The target is a phage tail assembly protein from Actinomycetes.

Target sequence: MPEKTPQDRKAKDGGHRFTVGGKTYTLPAISEDAAAQIPGGYMYDAAMKPDDDMAQLRLAFATLEAAKPSPAALTALKSLPAPQMLEVIGAWMGESSGSSD

Starting minibinder sequence: SVEEVMEALMRLMERKEELMAKLFEKYGNDPVFRAADEKISESFERRVKEEPPTEEALTGLMIGLVGDMLVLKLIVKLREKEERKRQ

The predicted pose of the binder on its target:
């Protein structure tokens, strides 16, 4: 595989990899069944209250919990400063449904 | 620092643009998809105009972008599940 192609090839394992303190962790892709278990009220509040940061964060952590990351991955994610944590979550959403392209 | 948060925000905006490009091909005319994106975009634009560029305000903008991406992605996941149930 060419080293110069997009790095999305590492996402072929069905999740998003991220690094904290030199160690690599994975946020698993969220399945359709797991997504269906997220409280509909959290989705509604996040969509209808865009100025309410707590509604957005509540949805984010409910989605993470539904994906069932390892305790080590979740701990590592929570150890990041908020902007870095948010960037990892955003990348996870952009990559998690991307099959090996 | 404010610069570090601004750089992270800009990268997150690029991520959202990439996600939207993928989703818009199939769901760009879905009224629930569009309504959710429009509400969060209106909030984002207002906050950019009205809030100072502090670490806290910029982090709040990032929270909004992540929330938008989550809402849109989950709408798509649920739509895909319903399509399979009909088949």
């Amino acid at each position: 595989m060419p080293e110069k192609t997009p790095q999305d090839r590492k996402a072929k394992d069905g999740g998003h990899r991220f690094t904290v303190g030199g160690k690599t962790y994975t946020l698993p892709a969220i399945s359709e069944d797991a997504a269906a278990q997220i409280p509909g009220g959290y989705m509604y509040d996040a969509a209808m209250k865009p100025d309410d940061d707590m509604a957005q964060l509540r949805l984010a952590f409910a989605t993470l919990e539904a994906a069932k990351p390892s305790p080590a991955a979740l701990t590592a994610l929570k150890s990041l400063p908020a902007p870095q944590m948010l960037e990892v979550i955003g990348a996870w959403m952009g990559e998690s449904s991307g099959s090996s392209d | 620092s404010v610069e570090e948060v601004m750089e992270a925000l800009m990268r997150l905006m690029e991520r959202k643009e990439e996600l939207m490009a993928k989703l818009f091909e199939k769901y760009g005319n879905d009224p629930v998809f569009r309504a959710a994106d429009e509400k969060i975009s209106e909030s984002f634009e207002r906050r950019v105009k009205e809030e100072p560029p502090t670490e806290e305000a910029l982090t709040g903008l990032m929270i909004g972008l992540v929330g938008d991406m989550l809402v849109l992605k989950l709408i798509v996941k649920l739509r895909e599940k319903e399509e399979r149930k009909r088949q």

All structures and effects on binding here are computed predictions, not measurements.

Q: Suppose M69S and E80S are introduced into the starting binder, our first parent. Its M69 rests on target G90 and M93, and its E80 sits near the like-charged target E32. What happens to binding?

A: It likely weakens greatly, so the parent stays. S69 keeps M93 but loses G90. Serine is probably too short to cover the surface that glycine leaves open, though the two mutations are not separated.

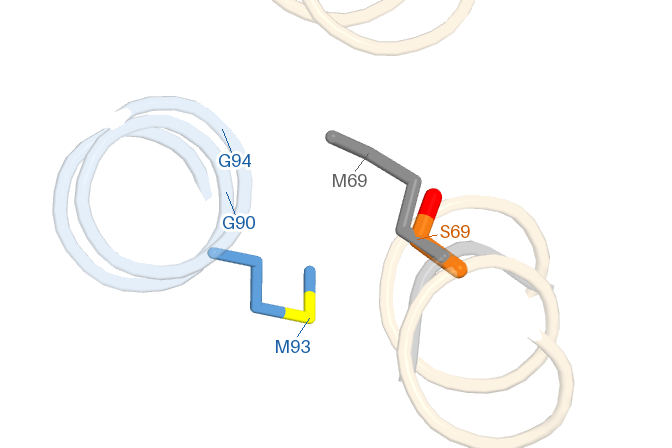
M69S, with the old side chain gray, the new one orange, and target G90, M93 and G94 blue. These views use one predicted model apiece and draw its polar contacts as dashes; the discussion ignores those that don't recur across predictions.

Q: Binder V66, on helix 3, nestles against target L86 and I89. Is V66Y affinity-enhancing, affinity-reducing or affinity-neutral?

A: Strongly affinity-reducing, by prediction. The tyrosine cannot be placed reliably, so crowding by its large ring is only a plausible explanation.

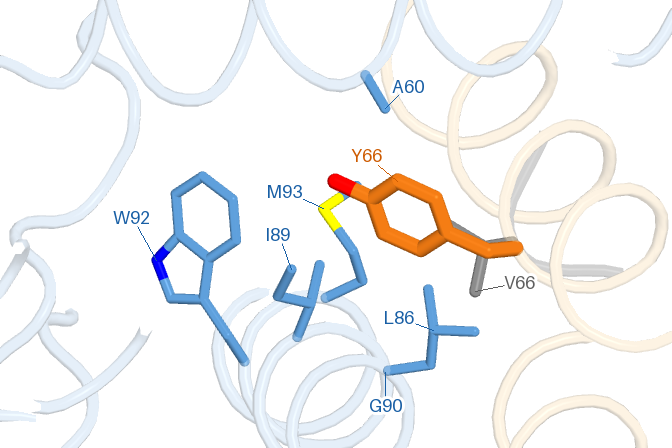
V66Y beside target L86, I89, W92 and M93.

Q: Claim: the binder improves when V66Y is paired with R84N, which replaces an arginine salt-bridged to target E32. Agree or disagree?

A: Disagree; predicted binding is far worse. Both new side chains have uncertain positions. Asparagine cannot form a salt bridge, but the tyrosine alone may account for the drop.

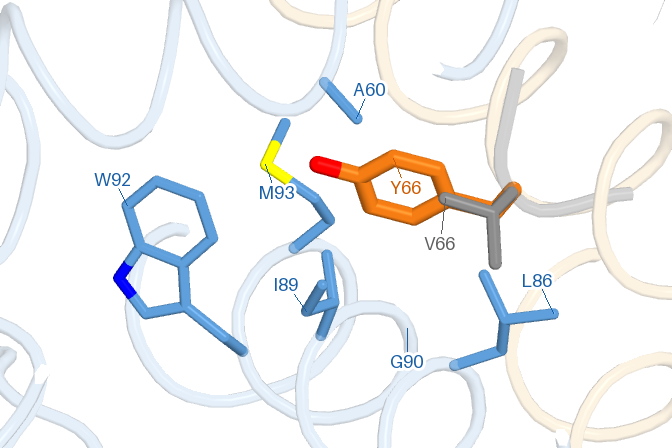
V66Y among target A60, L86, I89 and M93.

Q: Suppose L19I is made in binder helix 1, where the leucine touches target G94. How does binding respond?

A: It probably weakens. I19 still meets G94, but contacts shift elsewhere, and binder K77 loses its hydrogen bond to the target I30 backbone. Isoleucine's branch near the backbone may nudge the helices.

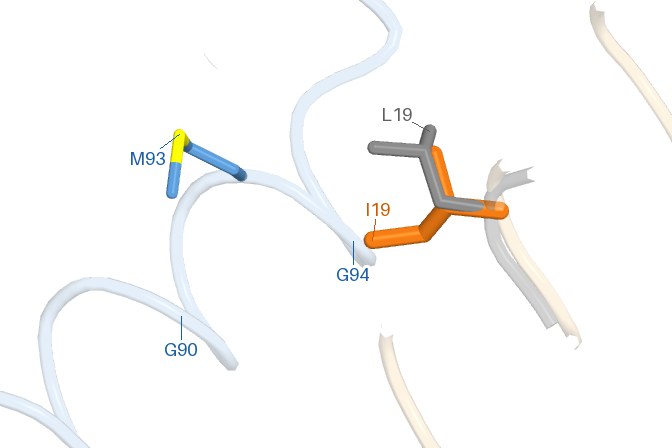
L19I near target G90, M93 and G94.

Q: Binder V5 lies against target P83, while binder G60 grazes target D53. Do V5L and G60Q together enhance affinity, reduce it or leave it alone?

A: They are predicted to reduce it. L5 keeps P83 and Q60 now leans on D53, so the contacts do not explain the loss.

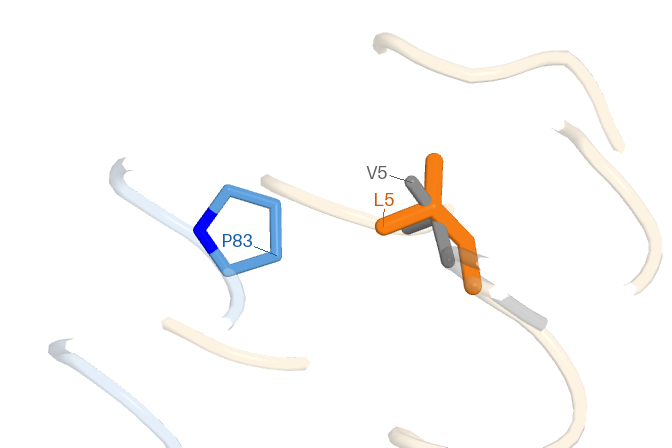
V5L next to target P83.

Q: Claim: I40K, at a binder helix 2 position that only brushes target P50, beats the parent. Agree or disagree?

A: Agree, it is predicted to bind better and becomes the parent. K40 lies along P50 and hydrogen-bonds to target Q56 and the backbone of target A46. Lysine's long stem and amino tip probably reach polar partners that isoleucine cannot use.

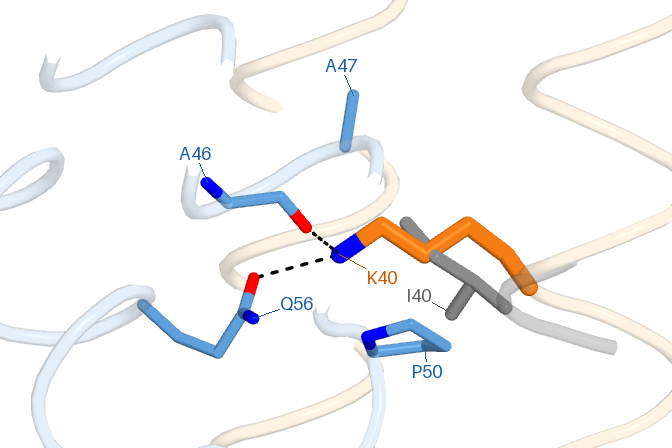
I40K with target A46, P50 and Q56.

Q: Suppose the binder takes K49R and K77L. K49 has no lasting contact with the target, while K77, on helix 3, hydrogen-bonds to the target I30 backbone. What happens?

A: Binding likely improves, and both mutations are carried forward. R49 still finds no regular partner, and L77 rests on target A35 without the hydrogen bond. A nonpolar side chain may suit that alanine, though neither mutation can be credited alone.

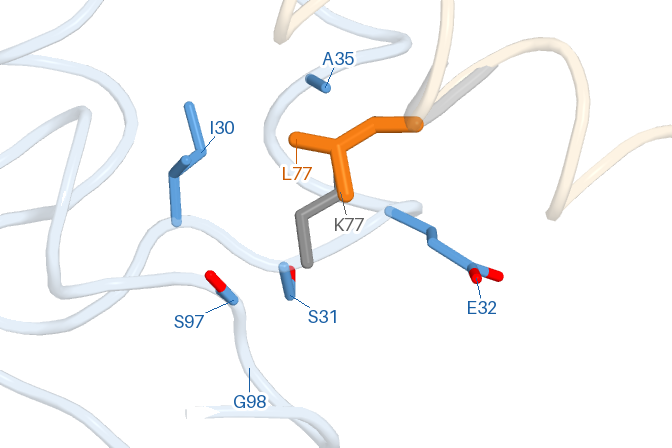
K77L beside target I30, E32 and A35.

Q: Binder R15 touches target A91 and forms a salt bridge with target E95, while binder L77 meets target A35. Is R15N plus L77H enhancing, reducing or neutral for affinity?

A: Reducing, as modelled. N15 only skims the target. H77 keeps A35, but nearby binder L78 loses target A35 and A36, and binder K81 stops packing against target E32. The more polar histidine may unsettle this end of the helix, though either mutation could contribute.

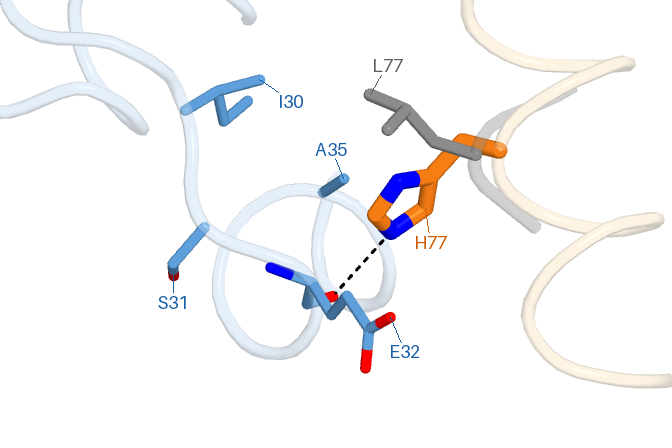
L77H near target I30, E32 and A35.

Q: Binder A8 scarcely reaches target P83 and E87, and binder K73 lies against target M93, hydrogen-bonding to its backbone. Claim: A8M with K73L makes a better binder. Agree or disagree?

A: Disagree; predicted binding is about equal, and the parent stays. M8 contacts target P83, Q84 and E87, and L73 contacts target M93 and S97. The added packing may offset the loss of the backbone bond and of binder R15's salt bridge to target E95.

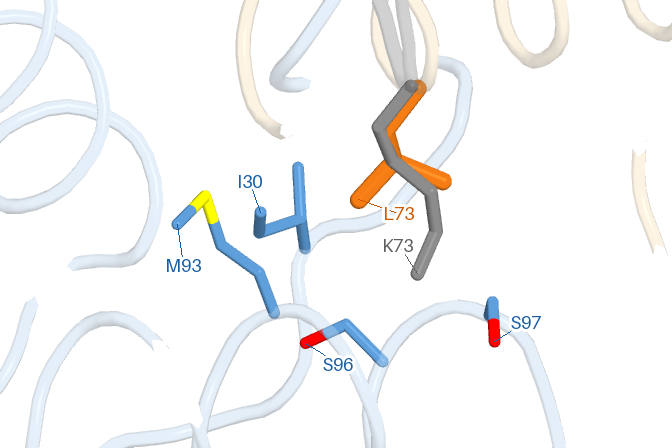
K73L with target M93, S96 and S97.

Q: Suppose M69H and L77R are introduced, where binder M69 covers target G90 and M93 and binder L77 touches target A35. What becomes of binding?

A: It probably weakens sharply. R77 hydrogen-bonds to the target I30 backbone, but H69 makes only glancing contact. As with M69S, losing methionine's flexible nonpolar packing is a likely cause, although R77 may share the blame.

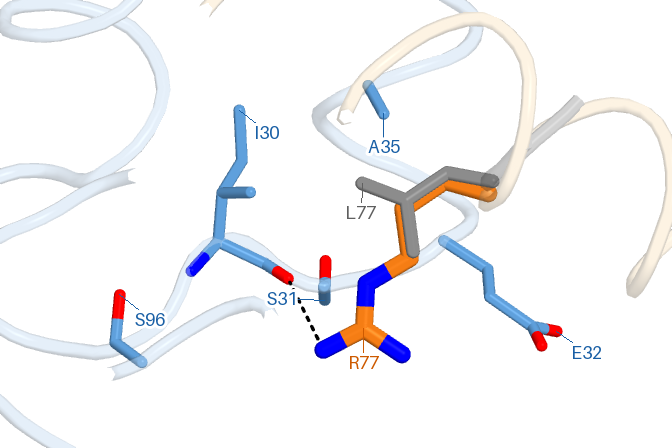
L77R beside target I30, E32 and A35.

Q: How would you categorise R15N alone, replacing the binder arginine that meets target A91 and E95: enhancing, reducing or neutral?

A: Affinity-neutral in the prediction, and it is not kept. N15 touches A91 without the salt bridge, which therefore seems dispensable. This points to L77H, alone or in combination, as the trouble in the earlier pair.

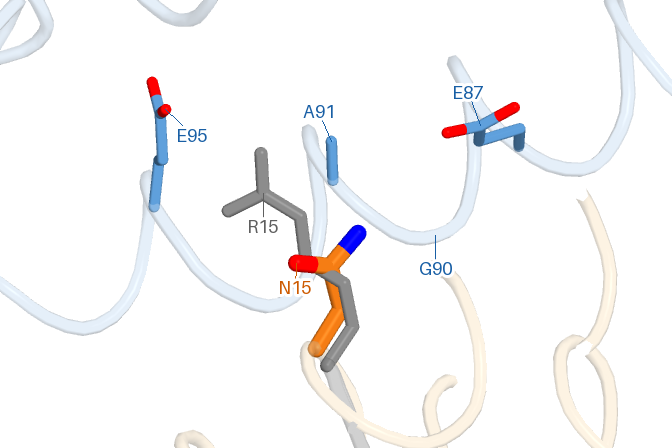
R15N near target E87, A91 and E95.

Q: Claim: I63V, shortening a binder side chain set among target D53, Q56, L57 and L86, improves on the parent. Agree or disagree?

A: Disagree; it is expected to bind about equally, so the parent stands. Valine reaches the same residues, suggesting that isoleucine's extra carbon adds little.

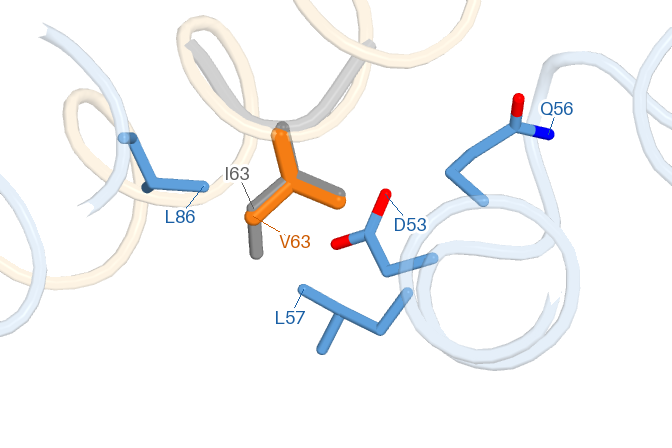
I63V among target D53, Q56, L57 and L86.

Q: Suppose the binder receives A8D and L70V. A8 grazes target P83 and E87, while L70 fits against target L59, A60, T63 and M93. What follows?

A: Binding likely weakens. D8 touches P83 and V70 keeps the leucine's neighbours, but binder K73 loses its hydrogen bond to the M93 backbone. Valine may fill the site less snugly, or aspartate may sit poorly near the acidic E87; this design cannot tell us which.

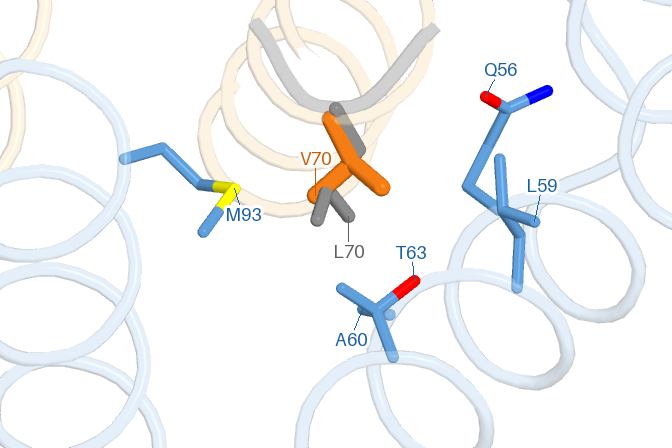
L70V with target L59, A60, T63 and M93.

Q: Binder V66 contacts target L86 and I89, and binder E80 lies close to target E32. Is V66W with E80N affinity-enhancing, affinity-reducing or affinity-neutral?

A: The computed effect is a large reduction. N80 hardly meets the target. W66 adds target L57, A60, F61 and M93 and a hydrogen bond to the L86 backbone, yet binder M62 loses target P83. Taken with V66Y, this suggests that a bulky ring wedges the surfaces apart, however much it touches.

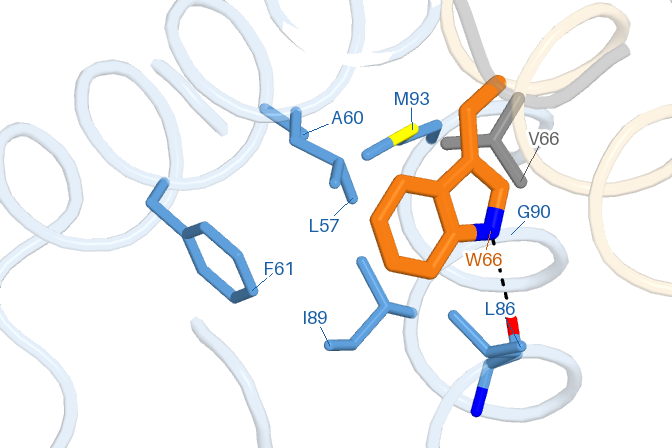
V66W among target L57, F61, L86, I89 and M93.

Q: Binder K39 rests on target M48 and P50, and binder D68 has no consistent target partner. Claim: K39R with D68F binds better than the parent. Agree or disagree?

A: Agree, predicted binding improves, making this the parent. R39 keeps only M48, F68 has no stable target contact, and binder K40 also loses P50. The contacts leave the gain unexplained, and either mutation could be responsible.

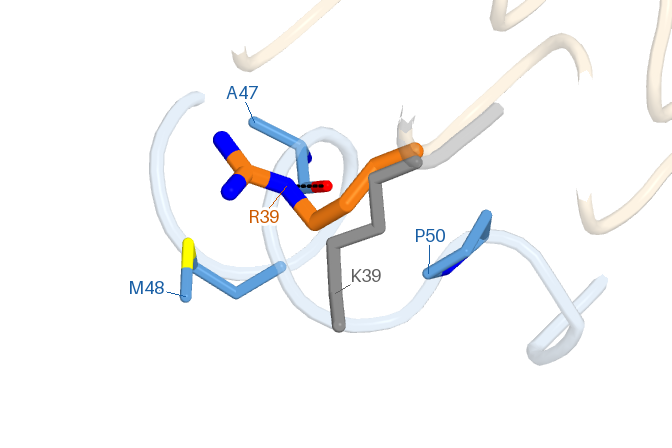
K39R beside target A47, M48 and P50.

Q: In this parent, binder I63 still meets target D53, Q56, L57 and L86. Is I63V now enhancing, reducing or neutral?

A: Neutral again for predicted affinity, and it is not adopted. V63 holds the same contacts, so the site appears to accept either branched side chain.

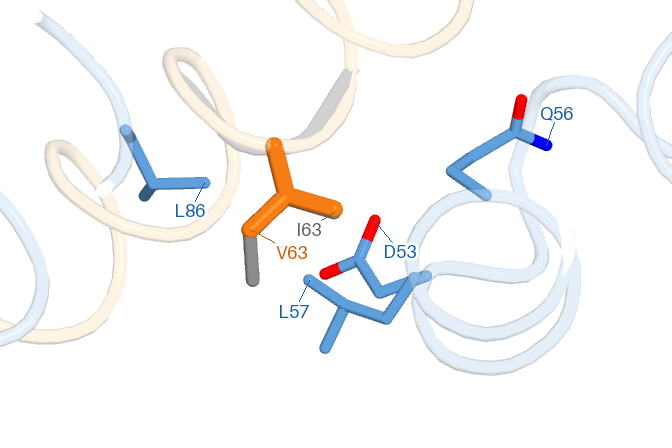
I63V with target D53, Q56, L57 and L86.

The best design overall carries K39R, I40K, K49R, D68F and K77L. It is predicted to bind far better than the start, with a confidently modelled interface.

Final sequence: SVEEVMEALMRLMERKEELMAKLFEKYGNDPVFRAADERKSESFERRVREEPPTEEALTGLMIGLVGFMLVLKLIVLLREKEERKRQ

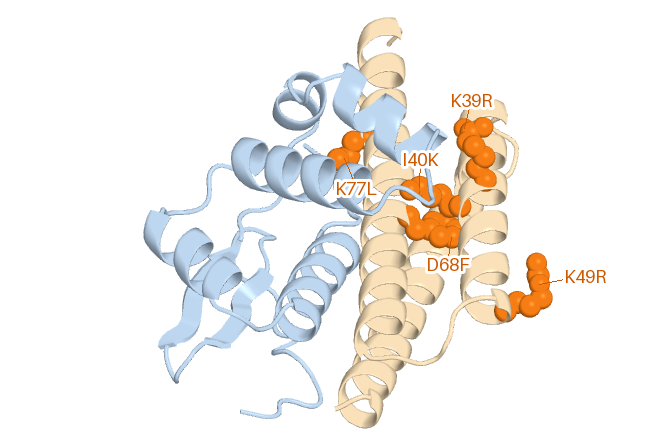
The final complex, with the target pale blue, the binder pale orange and side chains that differ from the start as orange spheres.

Against this target, the predictions favor a nonpolar face on binder helix 3: isoleucine or valine at 63, a compact valine at 66 against target L86 and I89, and probably methionine at 69 over target G90 and M93. Leucine appears to suit binder positions 70 and 77, though these, like 69, change only in paired mutations. Binder M62, V71, L74 and L78 complete the face but are untested.

Around that face, the clearest predicted gain is lysine at binder position 40, reaching target Q56 and the A46 backbone. Binder R39, R49 and F68 belong to favored pairs, with their own roles unclear. Binder R11, R46, R47, K81 and R84 pair with target acids, although the R15 salt bridge seems optional. The predictions argue against aromatic rings at 66 and isoleucine at 19 and, less certainly, against polar replacements at 69 or 77 and a shorter side chain at 70.